Antibody substitutions against a helical face of bis(5'-adenosyl)-triphosphatase

The surface this antibody Fv covers on bacterial bis(5'-adenosyl)-triphosphatase is mainly one exposed helix and the loop leaving its end, with a short stretch of strand alongside. The structures and binding effects described here all come from computation and are not experimental results.

Target sequence: MRCPFCSPALDQAQVILENVHCLFLQQPEPVLIGSGLIIPRQHRETLFDLTGEEWEATFSLLTQAKALLDQRYAPAGYNIGWNCGQVGGQEVFHAHLHVIPRYQDEPLAGKGIRYWLKQDSNKRSR

Starting Fv: VH: QITLKESGPTLVKPTQTLTLTCTVSGFSLTEEGVNWIRQPPGKALEWLGVIAVNDNKRYNAAFMSRLTITKDNSKNQVVLTMNNMDPVDTATYYCARNDFEKSILAFVYWGQGTLVTVSS VL: DIQMTQSPSSLSASVGDRVTITCKASQDISNFLAWYQQKPGKAPKLLIYDASSRFTGVPDRFSGSGYGTDFTFTISSLQPEDIATYFCQQYYKPPFTFGQGTKLEIK

Computed backbone of the complex, before any changes:
Amino acid sequence: MRCPFCSPALDQAQVILENVHCLFLQQPEPVLIGSGLIIPRQHRETLFDLTGEEWEATFSLLTQAKALLDQRYAPAGYNIGWNCGQVGGQEVFHAHLHVIPRYQDEPLAGKGIRYWLKQDSNKRSR
Amino acid sequence: QITLKESGPTLVKPTQTLTLTCTVSGFSLTEEGVNWIRQPPGKALEWLGVIAVNDNKRYNAAFMSRLTITKDNSKNQVVLTMNNMDPVDTATYYCARNDFEKSILAFVYWGQGTLVTVSS
Amino acid sequence: DIQMTQSPSSLSASVGDRVTITCKASQDISNFLAWYQQKPGKAPKLLIYDASSRFTGVPDRFSGSGYGTDFTFTISSLQPEDIATYFCQQYYKPPFTFGQGTKLEIK
């Protein structure tokens, strides 16, 4: 399958910030307002495949993205995370860091990334 | 052409409420947030707060108890309300914005400012 | 709050001189630092953003450098129209804070 985050498939209108190794992408999002992705320019399948330089560039761009999102949306907090592998919920195998602003008036305000995973319905039947 | 212009009273008595309007042109308030910044005579600029594109607000904690920022997207107006004015609040009040499209987080566009004097 | 300390508070120099103004942040602000020019009775104008990036239309004689806590603003060859007050500003985190300003005069 063609990777949607690689050139030429990547929609350049989604690119909001960039540095030497990484891009910050956004699309309009009606529920997770202001959410976006940080991706390496080079195709890497998971974060574990990033080079040291790509790791440093990811953090640098995340700092810029946070400053931008703080000014644009004034969020009350963030969830920052990777889904790695199909079982972890990864659907596109080009490494992407989720940057998710959170707002005080959300019905789920105060619930973190582990909340739904810890539900009794997710217990394994051993 | 992107412009911001502050309007409102130039004289306010102590304890009164100040209401200032920032009228914007050349952009939509759904595209960029608007900040309020003031400058007391001869002193440093002080950031007061912002109203973001999604109507979320953030205020400087030093002013938070008496400050309200609202907007009307259809009128291209952002309104600053500051209660219980005191002579130390005498300042030039500016509205300003950054430039999201160019990824510039510094304040790129400023209004001309309006001097508000608080005295008996 | 992040305190921004400028030095000097005032400065007198001749046309053609190299002028240097410093700004120190009370904590690490990465490169989220801007420099503004403000003439009497006017709003500030952005000169430098991200510590070293020159804003569109700003003459080459204006430059900035620094990272973390220590920042420098330079006018390489002072011109008569550069009489103004100059401010640094951090935008690393709210509340966004400004230096107290440096008043620049021509001898």
């Amino acid at each position: 399958m063609r990777c949607p985050f690689c050139s030429p498939a990547l929609d350049q209108a989604q690119v909001i910030l960039e540095n030497v190794h990484c891009l910050f992408l956004q699309q309009p999002e009606p529920v997770l307002i202001g959410s976006g992705l940080i991706i390496p320019r080079q195709h890497r399948e998971t974060l574990f495949d990033l080079t040291g330089e790509e790791w440093e560039a990811t953090f640098s761009l995340l700092t810029q993205a946070k400053a931008l999102l703080d000014q644009r949306y004034a969020p009350a907090g963030y969830n920052i995370g990777w889904n790695c592998g199909q079982v972890g919920g990864q659907e596109v195998f080009h490494a992407h860091l989720h940057v998710i602003p959170r707002y005080q008036d959300e019905p789920l305000a105060g619930k973190g990334i582990r909340y739904w995973l810890k539900q009794d319905s997710n217990k394994r039947s051993r | 052409q992107i412009t911001l212009k502050e309007s409102g009273p130039t004289l306010v008595k102590p304890t009164q409420t100040l209401t200032l309007t920032c009228t914007v042109s050349g952009f939509s308030l759904t595209e960029e947030g608007v900040n309020w910044i003031r400058q007391p005579p001869g002193k440093a600029l002080e950031w007061l707060g912002v109203i973001a594109v999604n109507d979320n607000k953030r205020y400087n904690a030093a002013f938070m108890s008496r400050l309200t920022i609202t907007k009307d997207n259809s009128k291209n107006q952002v309104v600053l309300t500051m209660n219980n004015m005191d002579p130390v609040d005498t300042a030039t009040y500016y509205c300003a914005r950054n430039d999201f499209e160019k990824s510039i987080l510094a304040f790129v566009y400023w209004g001309q400012g309006t001097l508000v004097t608080v005295s008996s | 709050d992040i305190q921004m300390t400028q030095s000097p508070s005032s400065l007198s120099a001749s046309v053609g001189d190299r002028v240097t103004i410093t700004c120190k942040a009370s904590q690490d602000i990465s490169n989220f630092l801007a420099w503004y020019q403000q003439k009497p009775g006017k709003a500030p104008k952005l000169l430098i953003y991200d510590a070293s990036s020159r804003f569109t239309g700003v003459p080459d004689r204006f430059s900035g450098s620094g990272y973390g806590t220590d920042f420098t603003f330079t006018i390489s060859s002072l011109q008569p129209e550069d009489i103004a007050t100059y401010f640094c500003q951090q935008y690393y985190k709210p509340p966004f804070t400004f230096g107290q300003g440096t008043k620049l005069e021509i001898k």

Numbering is sequential along each chain. Antibody residues are marked VH or VL, and unmarked residues belong to the target. At the start, CDR-H3 lies against Ala67, Leu68, Gln71 and Arg72, CDR-H1 and CDR-H2 meet the end of the helix around Arg72 and Tyr73, and CDR-L1 covers Thr63 and Gln64. Each mutant is built on and compared with the template, meaning the best design so far.

The first mutant has proline in place of VH Gly33, in CDR-H1, and is predicted to bind more tightly. Glycine makes no lasting contact, whereas the proline ring rests against Arg72. The gain may come from this added packing, from a stiffer loop, or both. The proline joins the template.

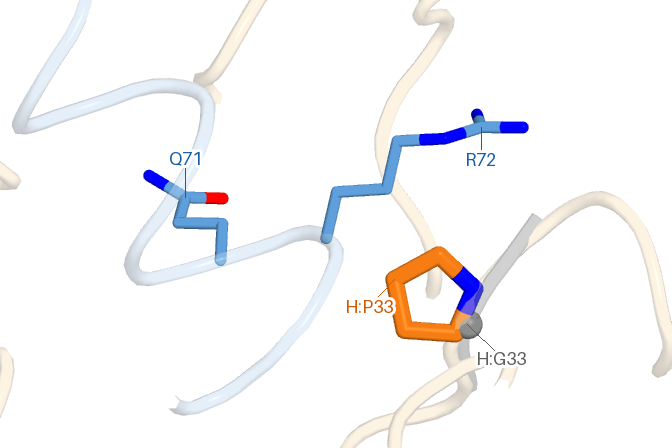
Proline in place of VH Gly33 beside Gln71 and Arg72, with the old residue gray, the new one orange and the target's residues blue. Here and below, any dashes link polar atoms that lie close in one sampled model; a bond that most other predictions lack is treated as absent in the text.

With glutamine in place of VH Leu105, in CDR-H3, the Fv is predicted to bind much more weakly. The leucine covers Ala67 and Leu68 while its backbone hydrogen-bonds to Gln71. The mutant cannot be placed reliably on the target, but a polar amide is presumably a poor partner for that hydrophobic patch. Leucine stays.

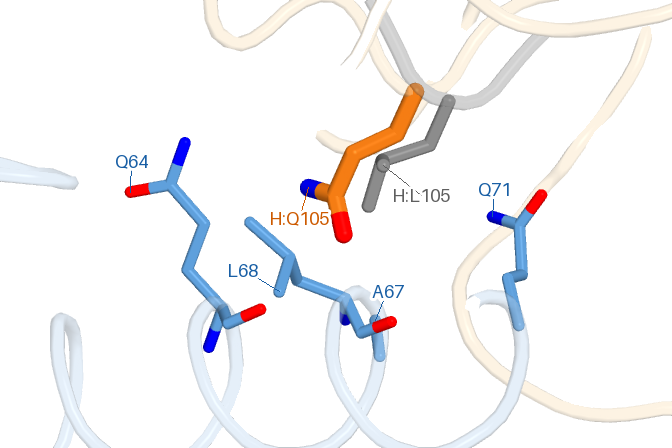
Glutamine in place of VH Leu105, with Ala67, Leu68 and Gln71.

Tyrosine in place of VH Glu31, together with alanine in place of VH Leu105, gives weaker predicted binding, and neither is kept. Both positions retain their backbone hydrogen bonds, to Arg72 and Gln71 respectively, but alanine no longer reaches Ala67 and Leu68. That lost packing is the likelier cause, although the tyrosine could contribute.

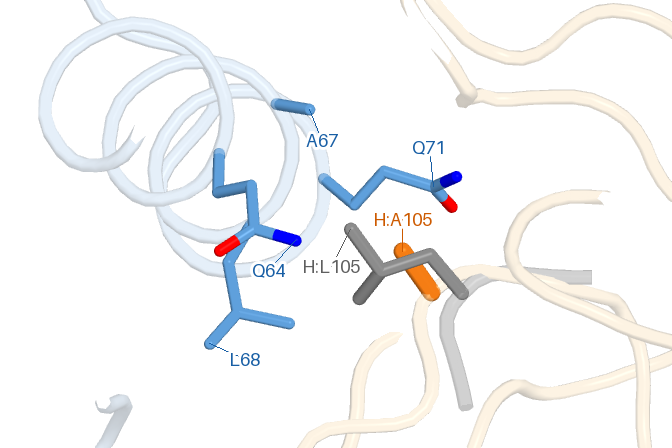
Alanine in place of VH Leu105, with Ala67, Leu68 and Gln71.

Alanine in place of VH Asn56, in CDR-H2, leaves predicted binding essentially unchanged. The asparagine only grazes Tyr73, Ala74 and Tyr103, and the methyl group settles against the latter two. Elsewhere, VH Asn54 and VH Ser103 lose their hydrogen bonds to the backbone of Tyr73 and Ile16, which may cancel the gain. The template stands.

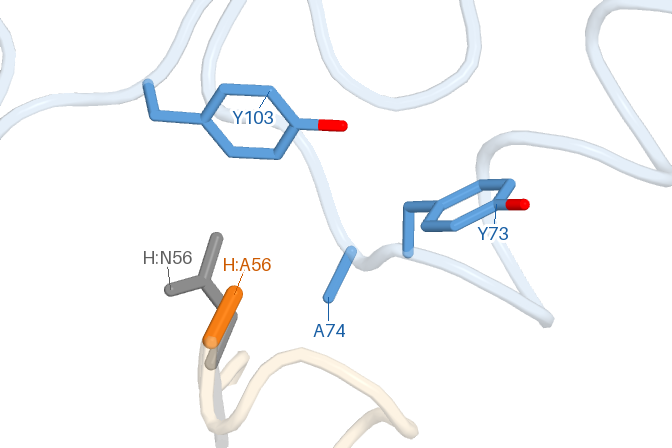
Alanine in place of VH Asn56, near Tyr73, Ala74 and Tyr103.

A mutant with glutamine in place of VH Ala52 and leucine in place of VH Asn98 is predicted to bind far more weakly and is set aside. In the template, the alanine sits against Tyr73 and the asparagine hydrogen-bonds to Gln71. Glutamine may crowd the first site, and a leucine side chain cannot make that bond, but no dependable complex emerges to distinguish these explanations.

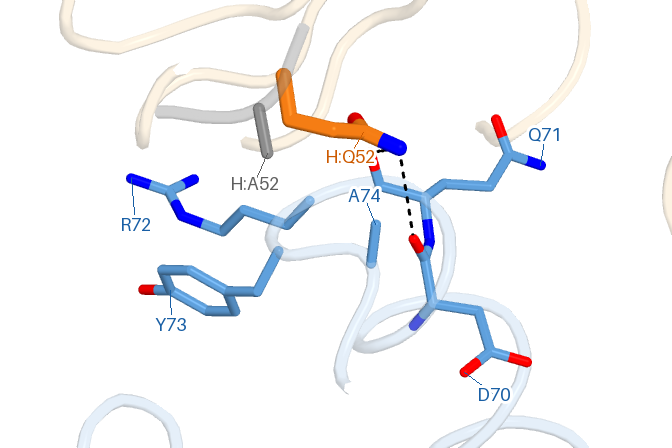
Glutamine in place of VH Ala52, with the target from Asp70 to Ala74.

Isoleucine in place of VH Asn56 and histidine in place of VL Phe32 together weaken predicted binding. Isoleucine reaches Ala74 and Tyr103, much as alanine does. Histidine keeps the phenylalanine's contacts with Thr63 and Gln64 but loses Ala67. The more polar ring may suit the helix less well, though the two substitutions cannot be separated. Both are dropped.

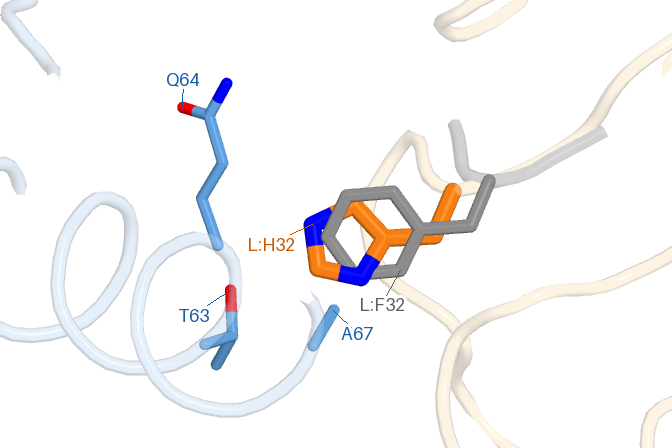
Histidine in place of VL Phe32, beside Thr63, Gln64 and Ala67.

With leucine in place of VL Phe32 as its only substitution, the Fv is predicted to bind more tightly and becomes the template. Leucine also keeps Thr63 and Gln64 and gives up Ala67, so losing that contact is not necessarily harmful. A smaller hydrophobic group may fit more comfortably, but the contacts themselves do not explain the gain.

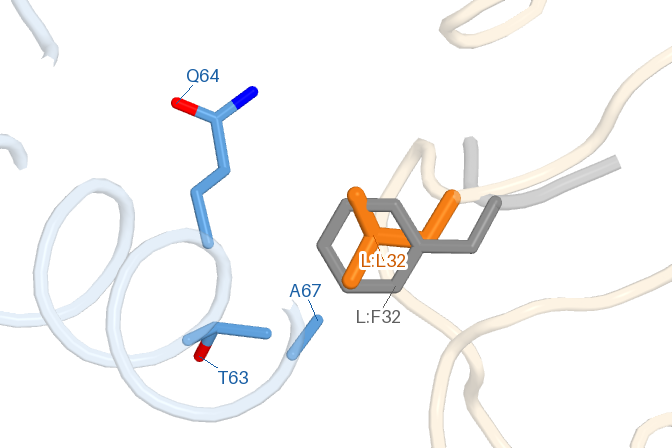
Leucine in place of VL Phe32, beside Thr63, Gln64 and Ala67.

The next mutant combines tyrosine in place of VH Pro33, histidine in place of VH Val50, proline in place of VL Leu32 and threonine in place of VL Tyr92. It is predicted to bind much more weakly and is discarded. Both new VH residues lie against Gln71 and hydrogen-bond to it, while VH Phe100 trades Gln71 for Ile16. VL Pro32 loses Gln64, and VL Thr92 only brushes Thr63, although VL Ser30 now meets that residue. The new hydrogen bonds apparently cannot make up for rearranged packing around Gln71 and along the helix.

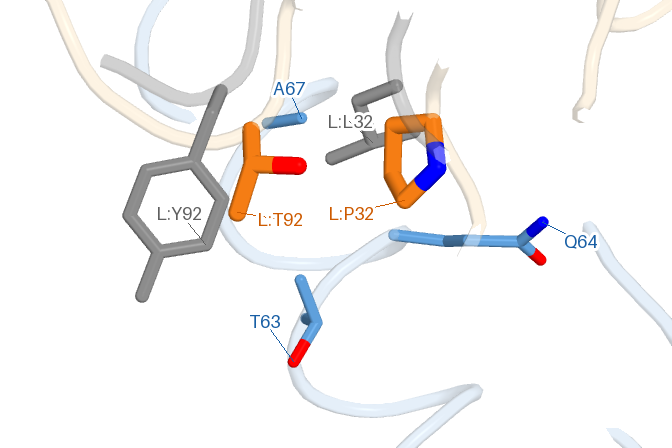
Proline in place of VL Leu32 and threonine in place of VL Tyr92, with Thr63, Gln64 and Ala67.

Alanine in place of VH Asn56, now paired with threonine in place of VH Ser103, yields an Fv predicted to bind more tightly. Both are carried forward. In the outgoing template, the asparagine and serine hydrogen-bond to the backbone of Tyr73 and Ile16. Alanine instead nestles against Ala74 and Tyr103, and threonine merely skims Ile16 and Leu17. VH Val53 also lets go of Arg72, and VL Leu32 of Thr63, so the contacts offer no clear reason for the gain. The alanine alone is neutral on the earlier template, which hints at a role for the threonine or the changed background.

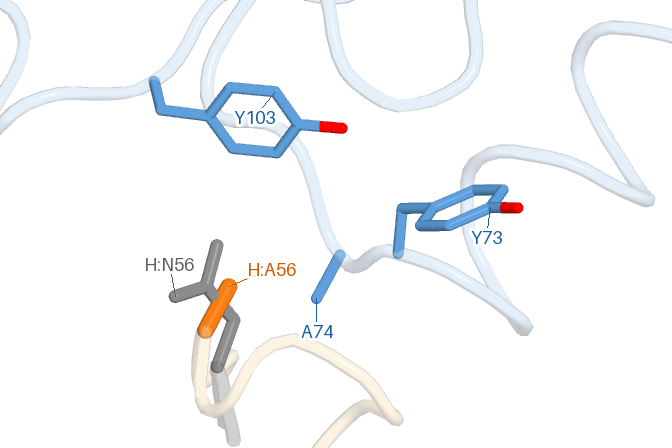
Alanine in place of VH Asn56, with Tyr73, Ala74 and Tyr103.

Given tyrosine in place of VH Asn54, the Fv is predicted to bind about as tightly as before. The ring keeps the contact with Tyr73 and extends to Ile33 in a neighbouring target loop. This extra reach brings no evident benefit, and asparagine remains.

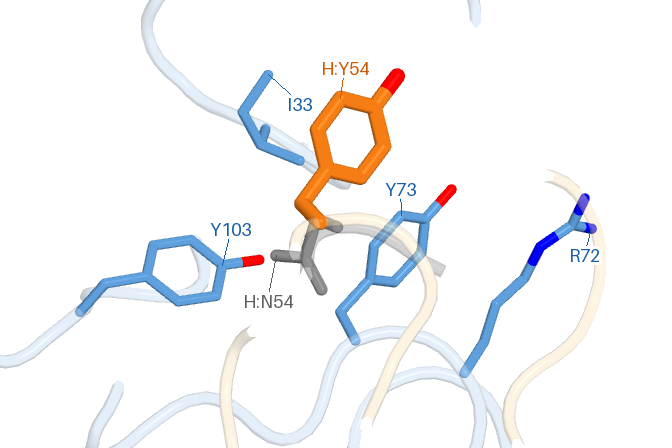
Tyrosine in place of VH Asn54, near Ile33, Arg72, Tyr73 and Tyr103.

Prolines in place of VH Ala52 and VH Val53, leucine in place of VH Thr103 and phenylalanine in place of VL Leu32 make a mutant predicted to bind more weakly. Packing grows at several points: VH Pro52 adds Ala74, VH Leu103 reaches Leu17, and VL Phe32 spans Thr63, Gln64 and Ala67. However, VH Pro53, lacking an amide hydrogen, loses the valine's main-chain bond to Arg72, and both it and VH Asn54 come off Tyr73. A bond from VL Asn31 to Gln64 also goes. These losses plausibly outweigh the additions, and the template is unchanged.

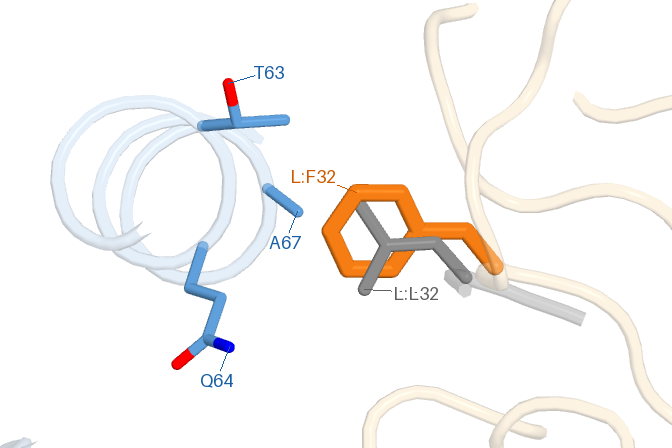
Phenylalanine in place of VL Leu32, beside Thr63, Gln64 and Ala67.

When prolines in place of VH Ala52 and VH Val53 come with arginines in place of VH Asn54 and VH Phe107, predicted binding is far weaker, and none is kept. The three original CDR-H2 residues all lean on Tyr73, and the phenylalanine sits at the edge of Gln71. The mutant's binding geometry is uncertain, but two long, charged side chains could compound the loss of the main-chain bond to Arg72.

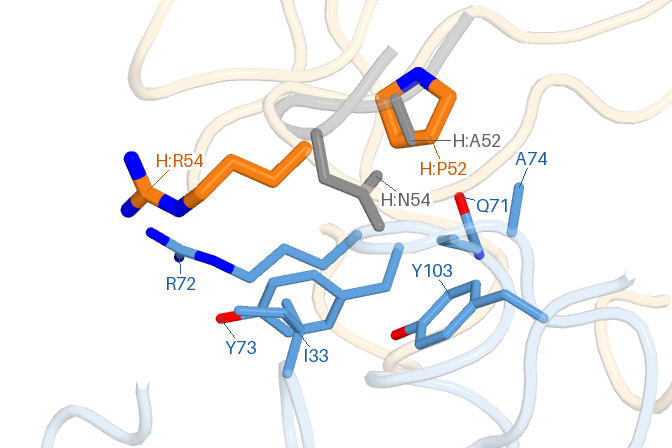
Arginine in place of VH Asn54 and proline in place of VH Ala52, laid onto the template's pose near Ile33, Arg72, Tyr73 and Ala74.

With tyrosine in place of VH Val53 and arginine in place of VH Asn98, the Fv is predicted to bind much more weakly. Tyrosine touches Ile33 but abandons the valine's hold on Arg72 and Tyr73. Arginine still hydrogen-bonds to Gln71, which now bonds to the backbone of VL Tyr91 instead of VH Leu105. VH Asn54 and VH Ala56 also lose Tyr73 and Tyr103, suggesting that the added bulk displaces the loops. The template stands.

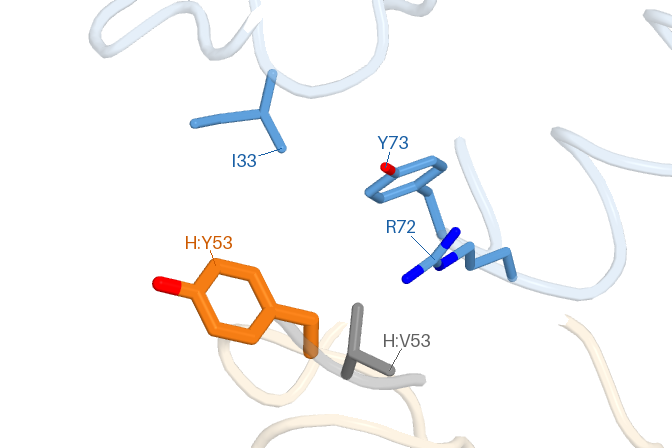
Tyrosine in place of VH Val53, with Ile33, Arg72 and Tyr73.

Another mutant carries aspartate in place of VH Glu31, glycine in place of VH Ala52, proline in place of VH Asn98 and glycine in place of VH Ala106. It is predicted to bind more tightly and becomes the template. VH Asp31 makes a backbone hydrogen bond to Arg72, which the glutamate in the outgoing template hardly contacts. VH Gly52 gives up packing against Tyr73, VH Pro98 gives up the bond to Gln71, and VH position 106 has no persistent contact before or after. Meanwhile VH Pro33 gains Gln71 and VH Val53 regains Arg72. Compact residues may let the loops settle closer, though no single substitution can be credited.

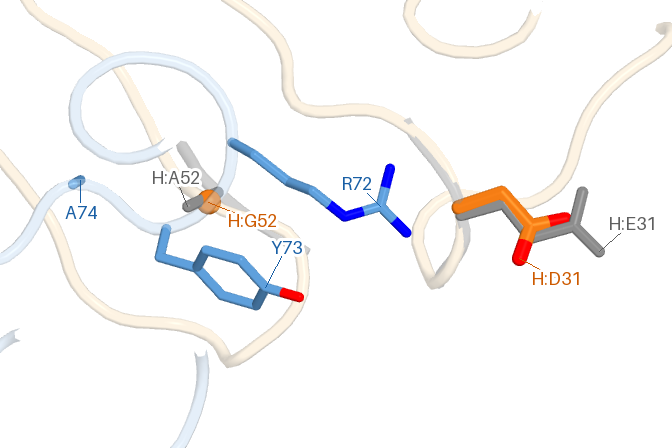
Glycine in place of VH Ala52 and aspartate in place of VH Glu31, with Arg72, Tyr73 and Ala74.

Arginine in place of VH Pro33 makes predicted binding far weaker. The proline fits against Gln71 and Arg72, whereas the mutant has no trustworthy bound arrangement. A long cation beside Arg72 could suffer both crowding and repulsion. Proline is retained.

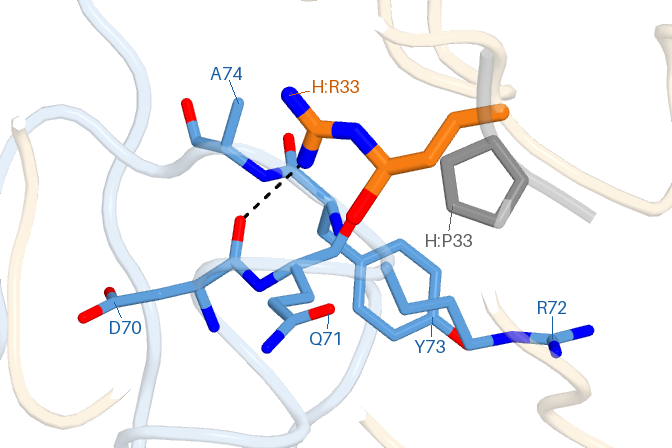
Arginine in place of VH Pro33, with the target from Asp70 to Ala74.

With glutamate in place of VH Pro33, the Fv is also predicted to bind much more weakly. Glutamate still lies against Gln71 and Arg72, but VH Phe100 loses Gln71 and VL Leu32 loses Ala67. Since both charges fare badly, the compact shape and constrained backbone of proline probably matter most, and it stays.

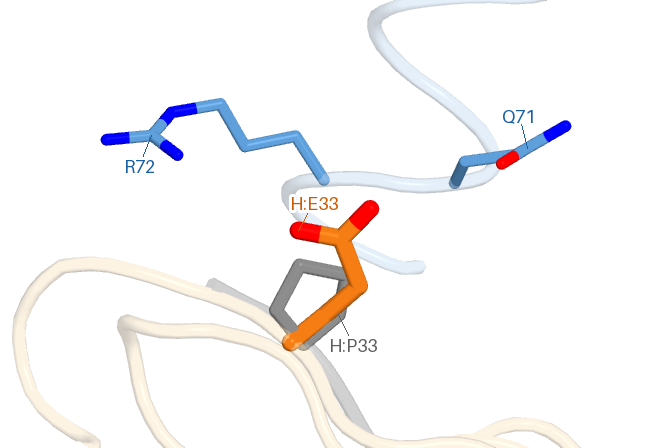
Glutamate in place of VH Pro33, beside Gln71 and Arg72.

Leucine in place of VH Phe107 with histidine in place of VL Leu32 gives a mutant predicted to bind far more weakly, so neither is adopted. VH position 107 remains marginal to Gln71. Histidine keeps Ala67 and adds Thr63, and VH Arg58 gains Ala74, but VL Asn31 loses its bond to Gln64. These modest shifts do not account for so large a drop.

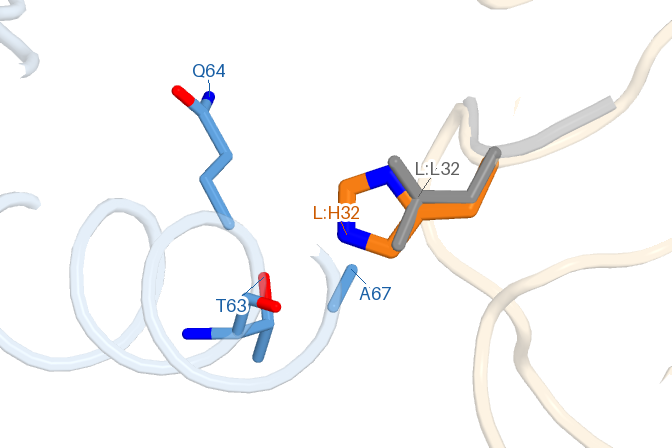
Histidine in place of VL Leu32, beside Thr63, Gln64 and Ala67.

The best design overall carries VH Asp31, VH Pro33, VH Gly52, VH Ala56, VH Pro98, VH Thr103, VH Gly106 and VL Leu32. Its interface is modelled with confidence, and it is predicted to bind far more tightly than the starting Fv.

Final Fv: VH: QITLKESGPTLVKPTQTLTLTCTVSGFSLTDEPVNWIRQPPGKALEWLGVIGVNDAKRYNAAFMSRLTITKDNSKNQVVLTMNNMDPVDTATYYCARPDFEKTILGFVYWGQGTLVTVSS VL: DIQMTQSPSSLSASVGDRVTITCKASQDISNLLAWYQQKPGKAPKLLIYDASSRFTGVPDRFSGSGYGTDFTFTISSLQPEDIATYFCQQYYKPPFTFGQGTKLEIK

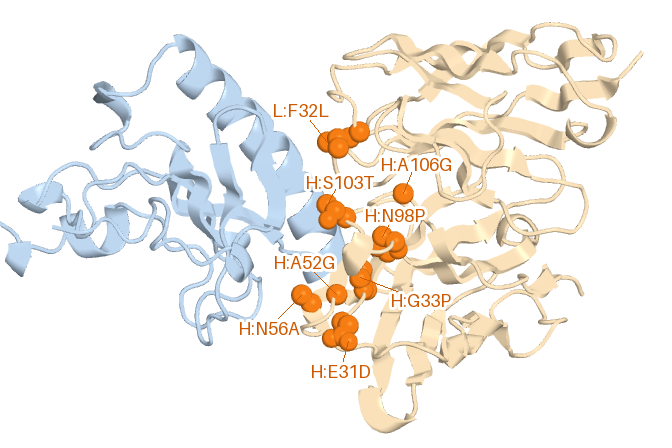
The final complex, with the target pale blue, the Fv pale orange and the side chains that differ from the start as orange spheres.

Against this target, the predictions favor a close, largely nonpolar fit along the helix, secured by backbone hydrogen bonds. The best-supported preferences are proline at VH 33 against Gln71 and Arg72, leucine at VH 105 over Ala67 and Leu68, and leucine rather than phenylalanine at VL 32. The rings of VH Phe100 and VL Phe96 flank Gln71, which bonds to the backbone of VH Leu105, while the backbones of VH Asp31 and VH Val53 hold Arg72. Around this core, VH Arg58 bonds to the backbone of Pro75, VL Asn31 bonds to Gln64, and VH Ala56 meets Ala74 and Tyr103. Small residues at VH 52, 56, 98 and 106 are favored, though only as parts of combinations.

The predictions disfavor charge at VH 33 and a polar side chain at VH 105. On the less direct evidence of combined substitutions, they also disfavor shortening VH 105, proline or tyrosine at VH 53, bulk at VH 52 and 98, histidine at VL 32, and replacing VH Phe107. Extra contacts bring little predicted benefit when they disturb the existing fit around Gln71, Arg72 and Tyr73.